# Side-chain swaps in a minibinder against a Sphingomicrobium DUF484 protein

The target, a DUF484 family protein from Sphingomicrobium, possibly one domain of it: MAEVIRFEDRALKALRDRLGAAEVERDELLAFARGHAGATASIHEAVLSLMACDSVPDLFATIVHRWAELLLVDHCAIALKAGEDAYRIDRTGNHRLESAWVTRAMGWGRVQMRATNHGDPLFGKIAPAIRTEALIPFEAGDGRLSGLILLGQEDSLPLDGDHGQALLGFLGETLGAMLMRCTKNR

The starting minibinder, 69 residues long: MMEFILEADEIMRAGLSLEEVIELFEELYEEFLEEYGPDLAEFFLQFLLRLIEKYRRKYGDDDDDDDDD

Co-folded model of the target and the binder:
Amino acid sequence: MAEVIRFEDRALKALRDRLGAAEVERDELLAFARGHAGATASIHEAVLSLMACDSVPDLFATIVHRWAELLLVDHCAIALKAGEDAYRIDRTGNHRLESAWVTRAMGWGRVQMRATNHGDPLFGKIAPAIRTEALIPFEAGDGRLSGLILLGQEDSLPLDGDHGQALLGFLGETLGAMLMRCTKNR
Amino acid sequence: MMEFILEADEIMRAGLSLEEVIELFEELYEEFLEEYGPDLAEFFLQFLLRLIEKYRRKYGDDDDDDDDD
Repeated sequence: MAEVIRFEDRALKALRDRLGAAEVERDELLAFARGHAGATASIHEAVLSLMACDSVPDLFATIVHRWAELLLVDHCAIALKAGEDAYRIDRTGNHRLESAWVTRAMGWGRVQMRATNHGDPLFGKIAPAIRTEALIPFEAGDGRLSGLILLGQEDSLPLDGDHGQALLGFLGETLGAMLMRCTKNR
Repeated sequence: MMEFILEADEIMRAGLSLEEVIELFEELYEEFLEEYGPDLAEFFLQFLLRLIEKYRRKYGDDDDDDDDD
């Protein structure tokens, strides 16, 4: 008796086969760039956590309360610009910032990953303890909300070059996309 | 890149069959691959496969679709 094969299973297998071929090419390139696979899975989980949100407050709460655990970092916060106002949002609440500090830290609008002896002042009281940081820009497409996702580690960690920056950039792009979705419906 | 994330989210929310979602994600993956290259596209495909798995659980998950009990 022939086994019934659903279209979904055949199509899913085809996509997995595409992934397998891509992974072979990628493994040849990535054997040189260690430590990459765990970070990928963690970033997927962070992205999924935002896609599950239905409001702007839920998006920010997810980042500041869940992402440290999901991304295996010591600190997560948001430096938000909303019009002329700016705030650091972290586990302890909202803390007023000068908008110019956020603008300076955003720089050219690219992901910044760096080792440091003192974290960016946007981290607030924990900045002196930061030894590795990532500043990840985000912007809602309507231009009303922008800023940085702030990731901090108290240990100096090896940094994954351009690939790591691109993957972290995906987090900022996802926040921007979800902000657009959540504000479009309001 | 934001546009690809928005499109994937829209596809997940459109009330489509699982077959339709998979076909649209394949097209989306191809576009991503062409624009961003294989390294990021592998990441994106893994992400789309996770979305498909969540959709399969949500869309097709009824009680007792086991045979013959």

The site is almost entirely helical and has two parts. One is a largely hydrophobic surface built around target H44, V47, L48, M51, L167, F170 and A177, with target E45 and R181 providing charge. The binder covers it with M2, I5, L6 and D9 from helix 1 and F43, F44, F47 and L51 from helix 3. The other is the target's N-terminal stretch from F7 to R26, where leucines are interspersed with charged residues. It meets binder helix 2 and another face of helix 3, which carries E42, L45, L49 and I52.

All the structures here, and the direction of every change in binding, are computed predictions that no measurement has confirmed. Each mutant is made from the current lead, the best design up to that point, and is compared with it. Swaps always refer to binder residues.

1. With E42M+F47Y, predicted affinity falls sharply. In the starting design, binder E42 forms a salt bridge with target R26, while binder F47 lies among target H44, V47, L48 and M51. Methionine cannot keep the charge pair, and tyrosine brings a hydroxyl into mostly nonpolar surroundings. Either could be costly, but the mutant has no reliable bound model to tell them apart.

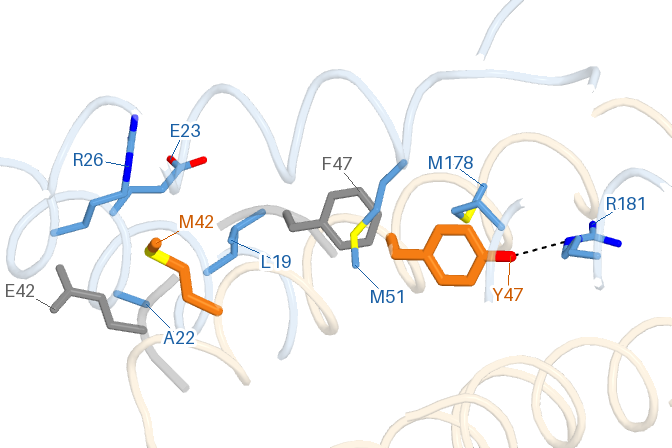
E42M+F47Y, with old side chains in gray, new ones in orange and target residues, including A22, R26 and M51, in blue. Here and below, any dashes link polar atoms that lie close in one sampled model; the description keeps to bonds found in a majority of the models.

2. L40M ranks higher and becomes the current lead. This helix 3 position rests against target A166 both before and after the swap, and elsewhere binder I22 loses its contact with target E8. The flexible, unbranched methionine may fit more comfortably over the small alanine, but the contacts themselves do not explain the gain.

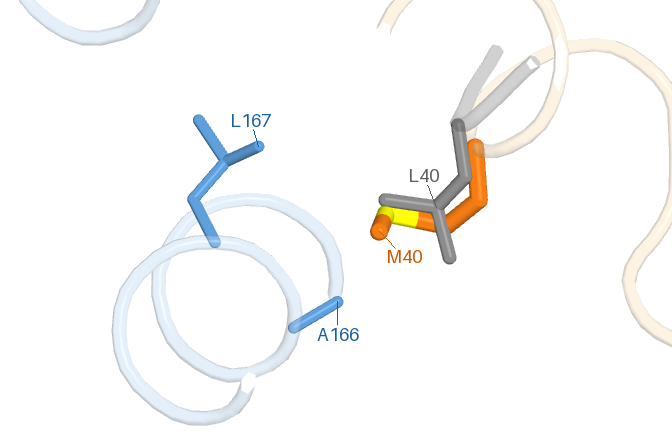
L40M beside target A166 and L167.

3. M2I+L18F+E30I+P38L sends computed binding far down. In the lead, binder M2 lies over target G176 and A177 and makes a backbone hydrogen bond to target E173. Binder L18 touches target E8, binder E30 pairs with target R18, and binder P38 has no steady partner. The mutant cannot be placed on the target with confidence. Removing the charge pair is one plausible cost, though any of the four swaps could contribute.

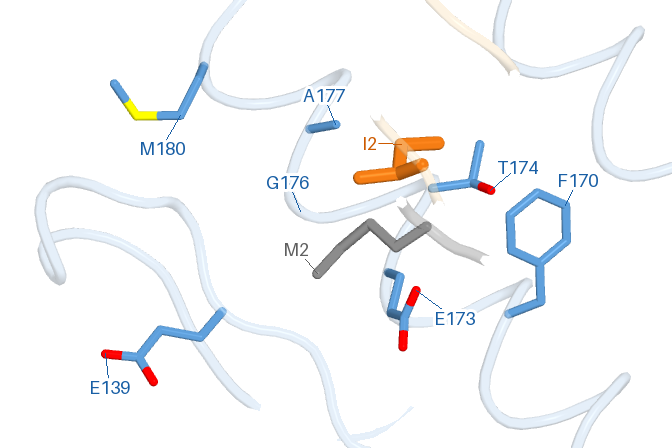
M2I with nearby target residues, including E173, G176, A177 and M180.

4. I5Q+Q46S ranks far lower. Binder I5 normally sits against target F170, E173, T174 and A177, and binder Q46 reaches target L19. The pair makes a well-packed hydrophobic side chain polar and shortens a contact on helix 3, and no dependable binding geometry remains. Burying an amide in place of I5 seems the likelier problem, but that is an inference from chemistry.

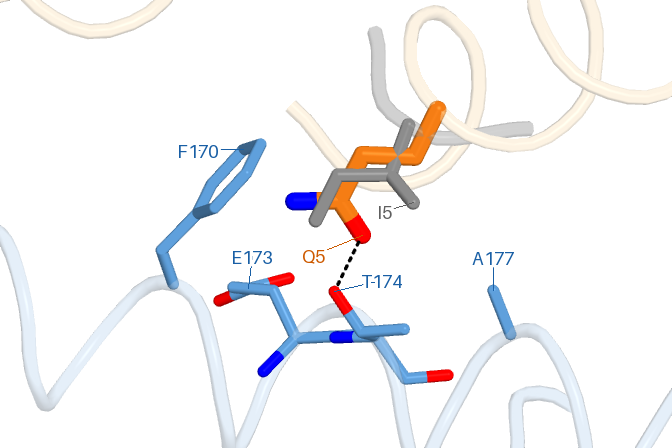
I5Q among target F170, E173, T174 and A177.

5. For D9S+E42S+F47W+I52V, predicted affinity falls a long way. The serines remove the acids that bridge to target R181 and R26, respectively. Tryptophan asks for more room where binder F47 fits among target H44, V47, L48, M51 and F170, and valine shortens the side chain touching target L12. With so much altered and no trustworthy complex, the loss cannot be assigned to one swap.

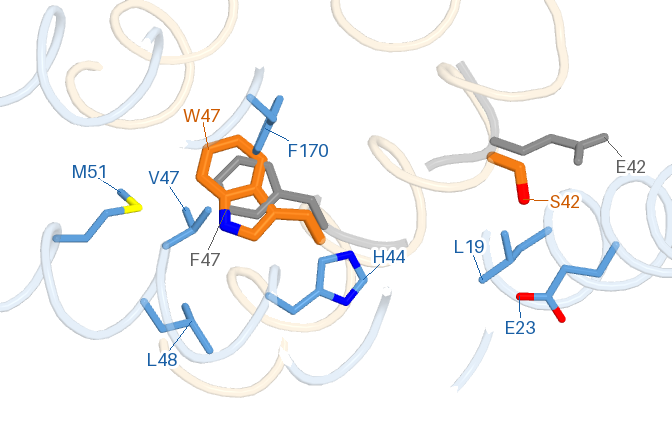
F47W+E42S with target L19, E23, H44, V47, L48, M51 and F170.

6. E53K brings computed binding down. In the current lead, binder E53 on helix 3 forms a salt bridge with target R16, whereas the lysine finds no steady contact. The bridge from binder E42 to target R26 also goes, as does the contact of binder Q46 with target L19. Since this swap stands alone, it is reasonable to infer that an acid suits the neighboring arginine better than another positive charge does.

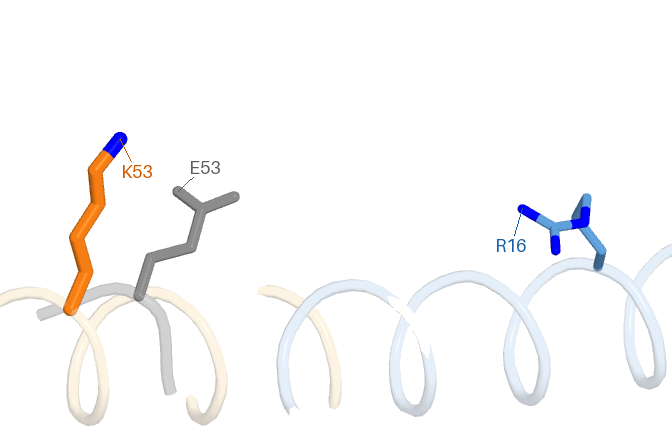
E53K and target R16.

7. The mutant M2L+L6A+E26A+L51T ranks much lower. In the lead, binder M2 and L6 cover target G176, A177 and M180, binder E26 leans on target L15, and binder L51 meets target M51. Most of these swaps shrink a side chain, so packing is probably thinned in several places at once. The mutant's position on the target is too uncertain to check this.

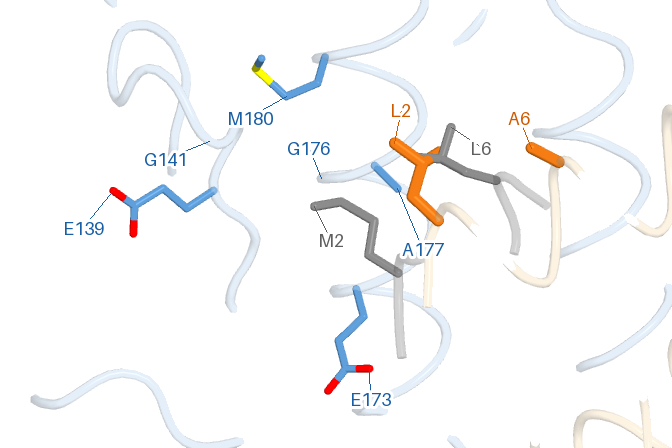
M2L+L6A near target E173, G176, A177 and M180.

8. L49F leaves predicted affinity about the same and is not kept. Binder L49 on helix 3 lies against target L15, R16 and L19, but the phenylalanine holds no steady contact. The salt bridges from binder E30 and E42 to target R18 and R26 disappear too, along with the contact between binder L18 and target E8. These losses would suggest a penalty, so the contacts do not account for the level result.

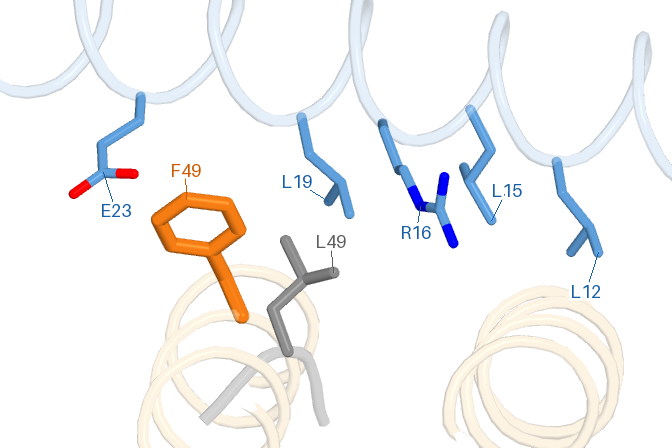
L49F alongside target L12, L15, R16, L19 and E23.

9. With D39F+R50K, predicted affinity rises, and both swaps enter the current lead. Binder D39, early in helix 3, only grazes target R26, whereas the phenylalanine settles against target R26, L29, H163 and L167. Binder K50 keeps the arginine's contact with target H44 and its salt bridge to target E45, and adds target L48. Elsewhere, binder I22 and L45 pick up target E8 and R18, respectively. The new aromatic packing is an attractive explanation, but neither swap is tested alone.

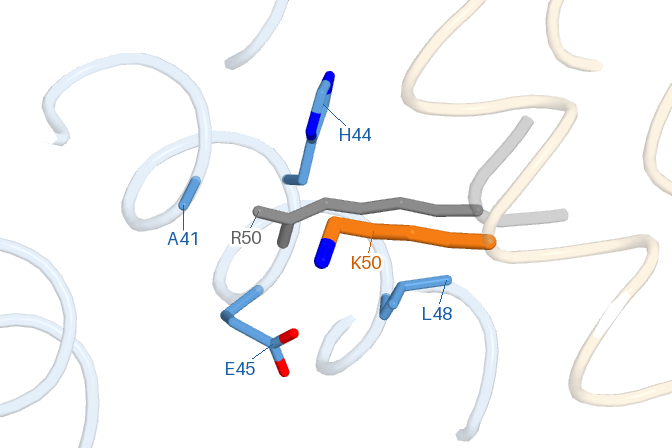
R50K with target A41, H44, E45 and L48.

10. Computed binding goes steeply down for M2D+D9M+F47Y+L51F. Aspartate puts a charge where binder M2 covers target G176, A177 and M180, and losing binder D9 removes the salt bridge to target R181. Binder F47 and L51 both touch target M51, so enlarging them together may crowd it. No convincing complex emerges, which leaves these as possibilities.

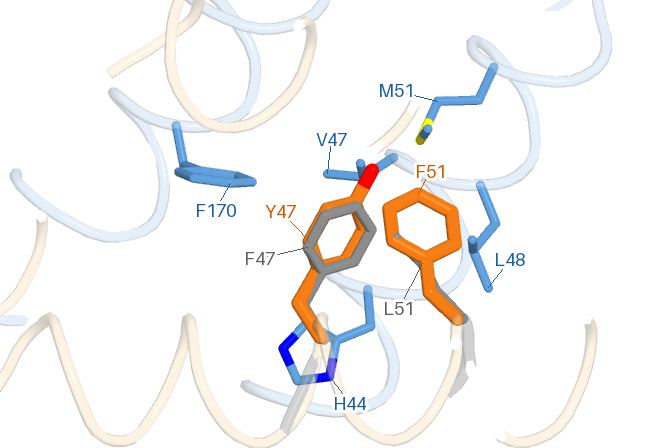
F47Y+L51F, with the mutant laid onto the earlier design's pose, beside target H44, V47, L48, M51 and F170.

11. L45E+L49E+I52K+K54F ranks far lower. Binder L45, L49 and I52 form a hydrophobic strip along target L12, R16, R18 and L19, while binder K54 just brushes target L48. The mutant charges the whole strip and has no well-defined binding mode. Although glutamates might seem suited to the target's arginines, the cost of pressing charges against its leucines plausibly outweighs any pairing.

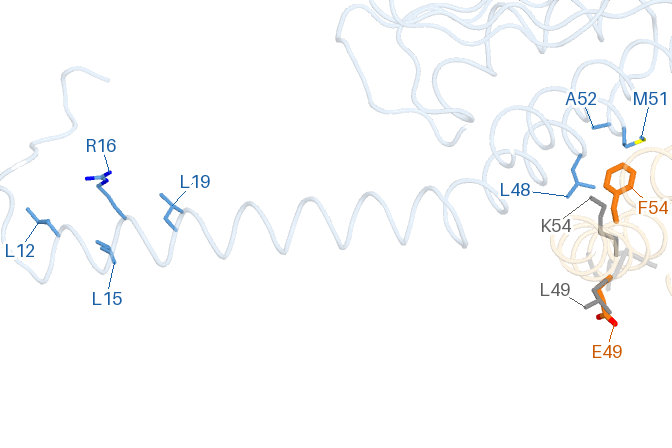
L49E+K54F with target residues including L15, R16, L19, L48 and M51.

12. D9P makes predicted affinity fall sharply. Binder D9 lies against target M51, M178 and R181 and forms a salt bridge with that arginine. Proline removes the charge and, lacking a backbone amide hydrogen, is also likely to disrupt helix 1. This swap alone is enough to lose a credible complex, though it does not separate the value of the bridge from that of an intact helix.

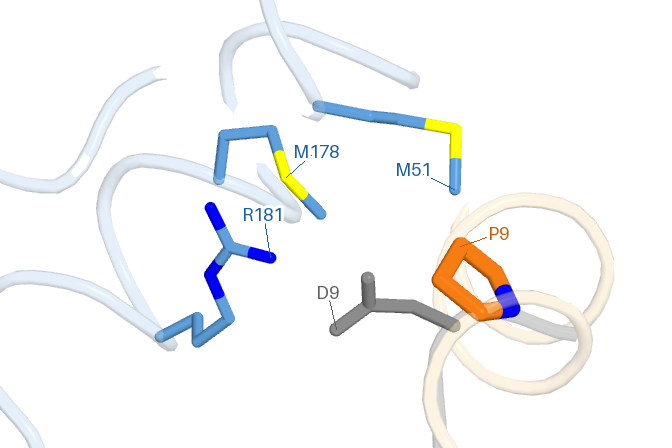
D9P, with the mutant laid onto the earlier design's pose, near target M51, M178 and R181.

13. For L18R+F39L+F43Q+D63N, computed binding goes far down. Binder F43 is central in the lead, contacting target T40, I43, H44, L167 and F170, with a backbone hydrogen bond to that histidine. Binder F39 shares target L167 with it, binder L18 touches target E8, and D63 in the binder's tail has no steady contact. Removing both rings probably hollows out this part of the interface, although the mutant cannot be positioned reliably and no swap is isolated.

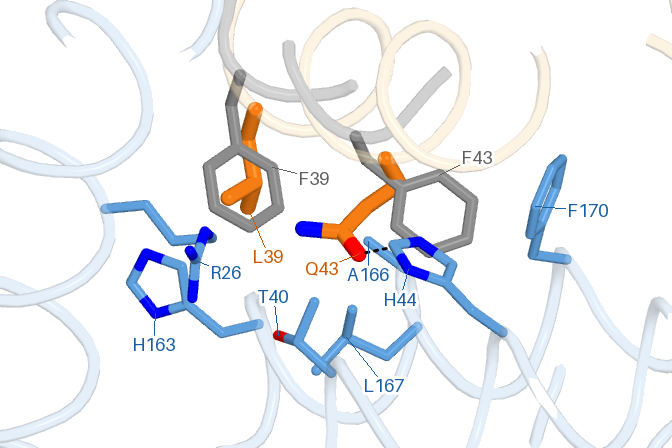
F43Q+F39L among target R26, T40, H44, H163, A166, L167 and F170.

14. I5M+L6M ranks much lower. Binder I5 spans target F170, E173, T174 and A177, but its replacement keeps only the phenylalanine, and binder M6 scarcely reaches target A177, where the leucine rests in the lead. The binder shifts on the target, and its D9 and E42 lose packing against target R181 and A22, respectively. Both swaps stay hydrophobic, which suggests that this face of helix 1 also depends on side-chain shape.

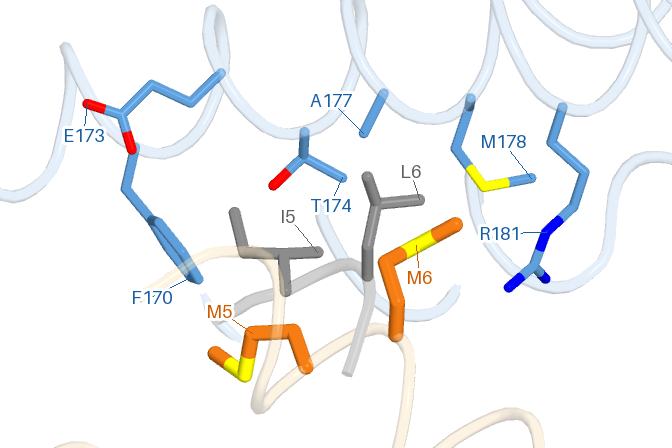
I5M+L6M facing target F170, E173, T174, A177, M178 and R181.

15. With L6Q+A41G+L48I+R57A, computed binding goes up, and all four swaps pass into the current lead. Binder Q6 touches target A177 as the leucine did, while the three helix 3 positions have no steady target contact before or after. The new interactions are elsewhere: binder R13 bridges to target D54, binder F32 meets target F170, and binder K54 meets target L48. A subtle resettling of the helices could be responsible, but no single swap can take the credit.

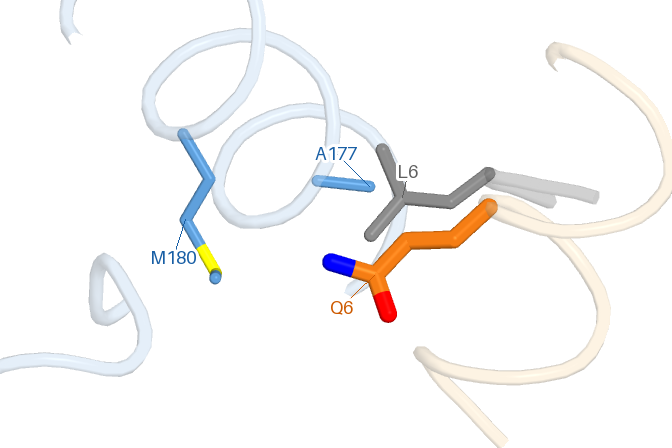
L6Q beside target A177 and M180.

16. I22K ranks about level, so the lead keeps its isoleucine. On helix 2, binder I22 lies against target E8 and A11, and the lysine exchanges that packing for a salt bridge to the same glutamate. Binder E26 gains target F7 and a bridge to target R10, and binder M40 gains target F170. Meanwhile binder L18 loses target E8, and binder E19 and E23 lose target F7. The gains and losses appear to cancel.

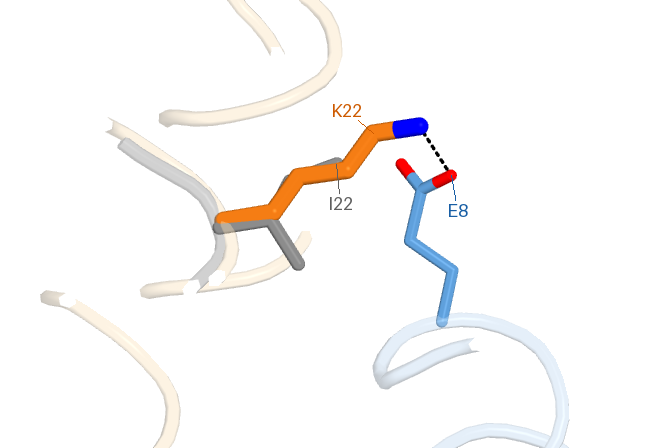
I22K and target E8, with the old binder laid onto the new pose.

17. Predicted affinity falls steeply with F32M+F44M. In the lead, these phenylalanines from helices 2 and 3 both touch target F170, and neither methionine keeps a steady target contact. Binder F47 loses target F170 as well, and new contacts from binder F4 to that ring and from binder M2 to target E173 do not compensate. The aromatic cluster seems important, perhaps also for holding the binder's own helices together.

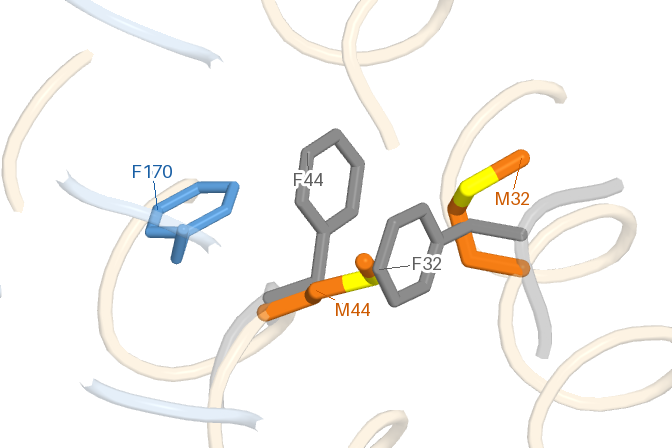
F44M+F32M around target F170.

18. Q6W+E19F+L45F+K50S ranks lower and is not carried forward. The binder shifts, with its W6 meeting target M180 and R181 instead of A177, and its F19 lacking the glutamate's contact with target F7. Binder F45 lies on target F7, R10, A11 and A14, away from the leucine's place on target L15, R18 and L19. Binder S50 gives up the bridge to target E45, and binder Y29 and E30 lose target R18. New contacts, including binder I22 and E26 on target F7, apparently do not repay these losses.

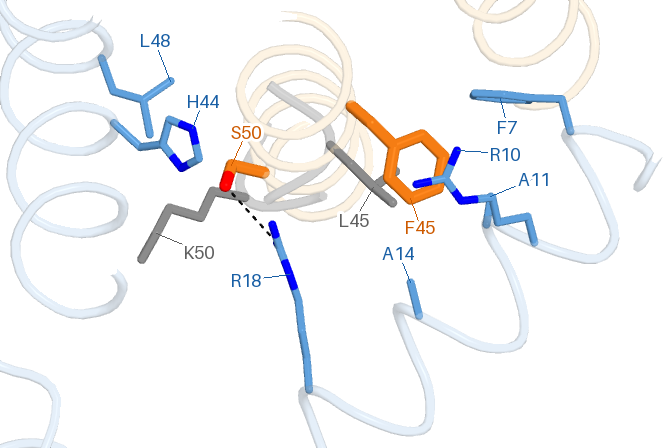
L45F+K50S with target F7, R10, A11, A14, R18, H44 and L48.

The best design overall is mutant 15, which carries L6Q+D39F+M40's earlier swap from leucine, together with A41G+L48I+R50K+R57A. It ranks far higher than the starting design, and its interface is predicted with confidence.

Its sequence: MMEFIQEADEIMRAGLSLEEVIELFEELYEEFLEEYGPFMGEFFLQFILKLIEKYRAKYGDDDDDDDDD

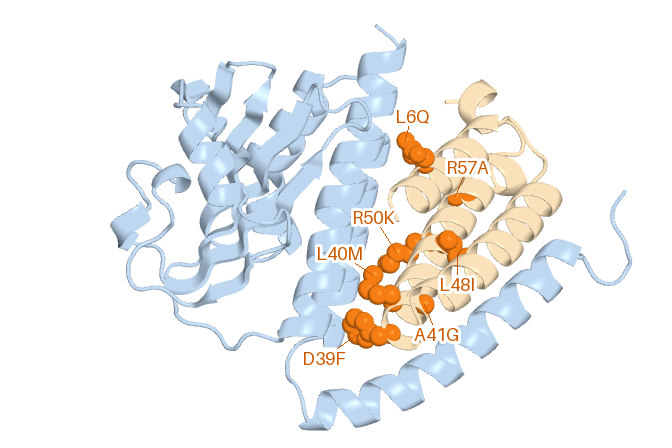
The whole final complex, with the target in pale blue, the binder in pale orange and the side chains that differ from the start as orange spheres.

Against this target, the predictions favor an aromatic center. Binder F43 and F47 cover the surface around target H44 and join binder F32 and F44 around target F170. Binder F39 extends the patch to target H163 and L167, and methionine is preferred to leucine at binder position 40. Every mutant with tyrosine or tryptophan at binder position 47 ranks far lower, though always in company with other swaps. On helix 1, the favored arrangement keeps binder M2, the branched I5 and D9, while position 6 can accommodate glutamine.

Around that center, the predictions favor complementary charges: acids at binder positions 9, 30, 42 and 53 facing target R181, R18, R26 and R16, and bases at binder positions 13 and 50 facing target D54 and E45. Of these, position 53 has the cleanest support. The strip at binder positions 45, 49 and 52 is best kept hydrophobic for the target's N-terminal leucines. Phenylalanine at binder position 49 and lysine at 22 are tolerated without predicted gain. The changes to avoid are a proline within helix 1, a positive charge at binder position 53, charges along the hydrophobic strip, and combinations that strip out the central rings or reshape the close fit of helix 1.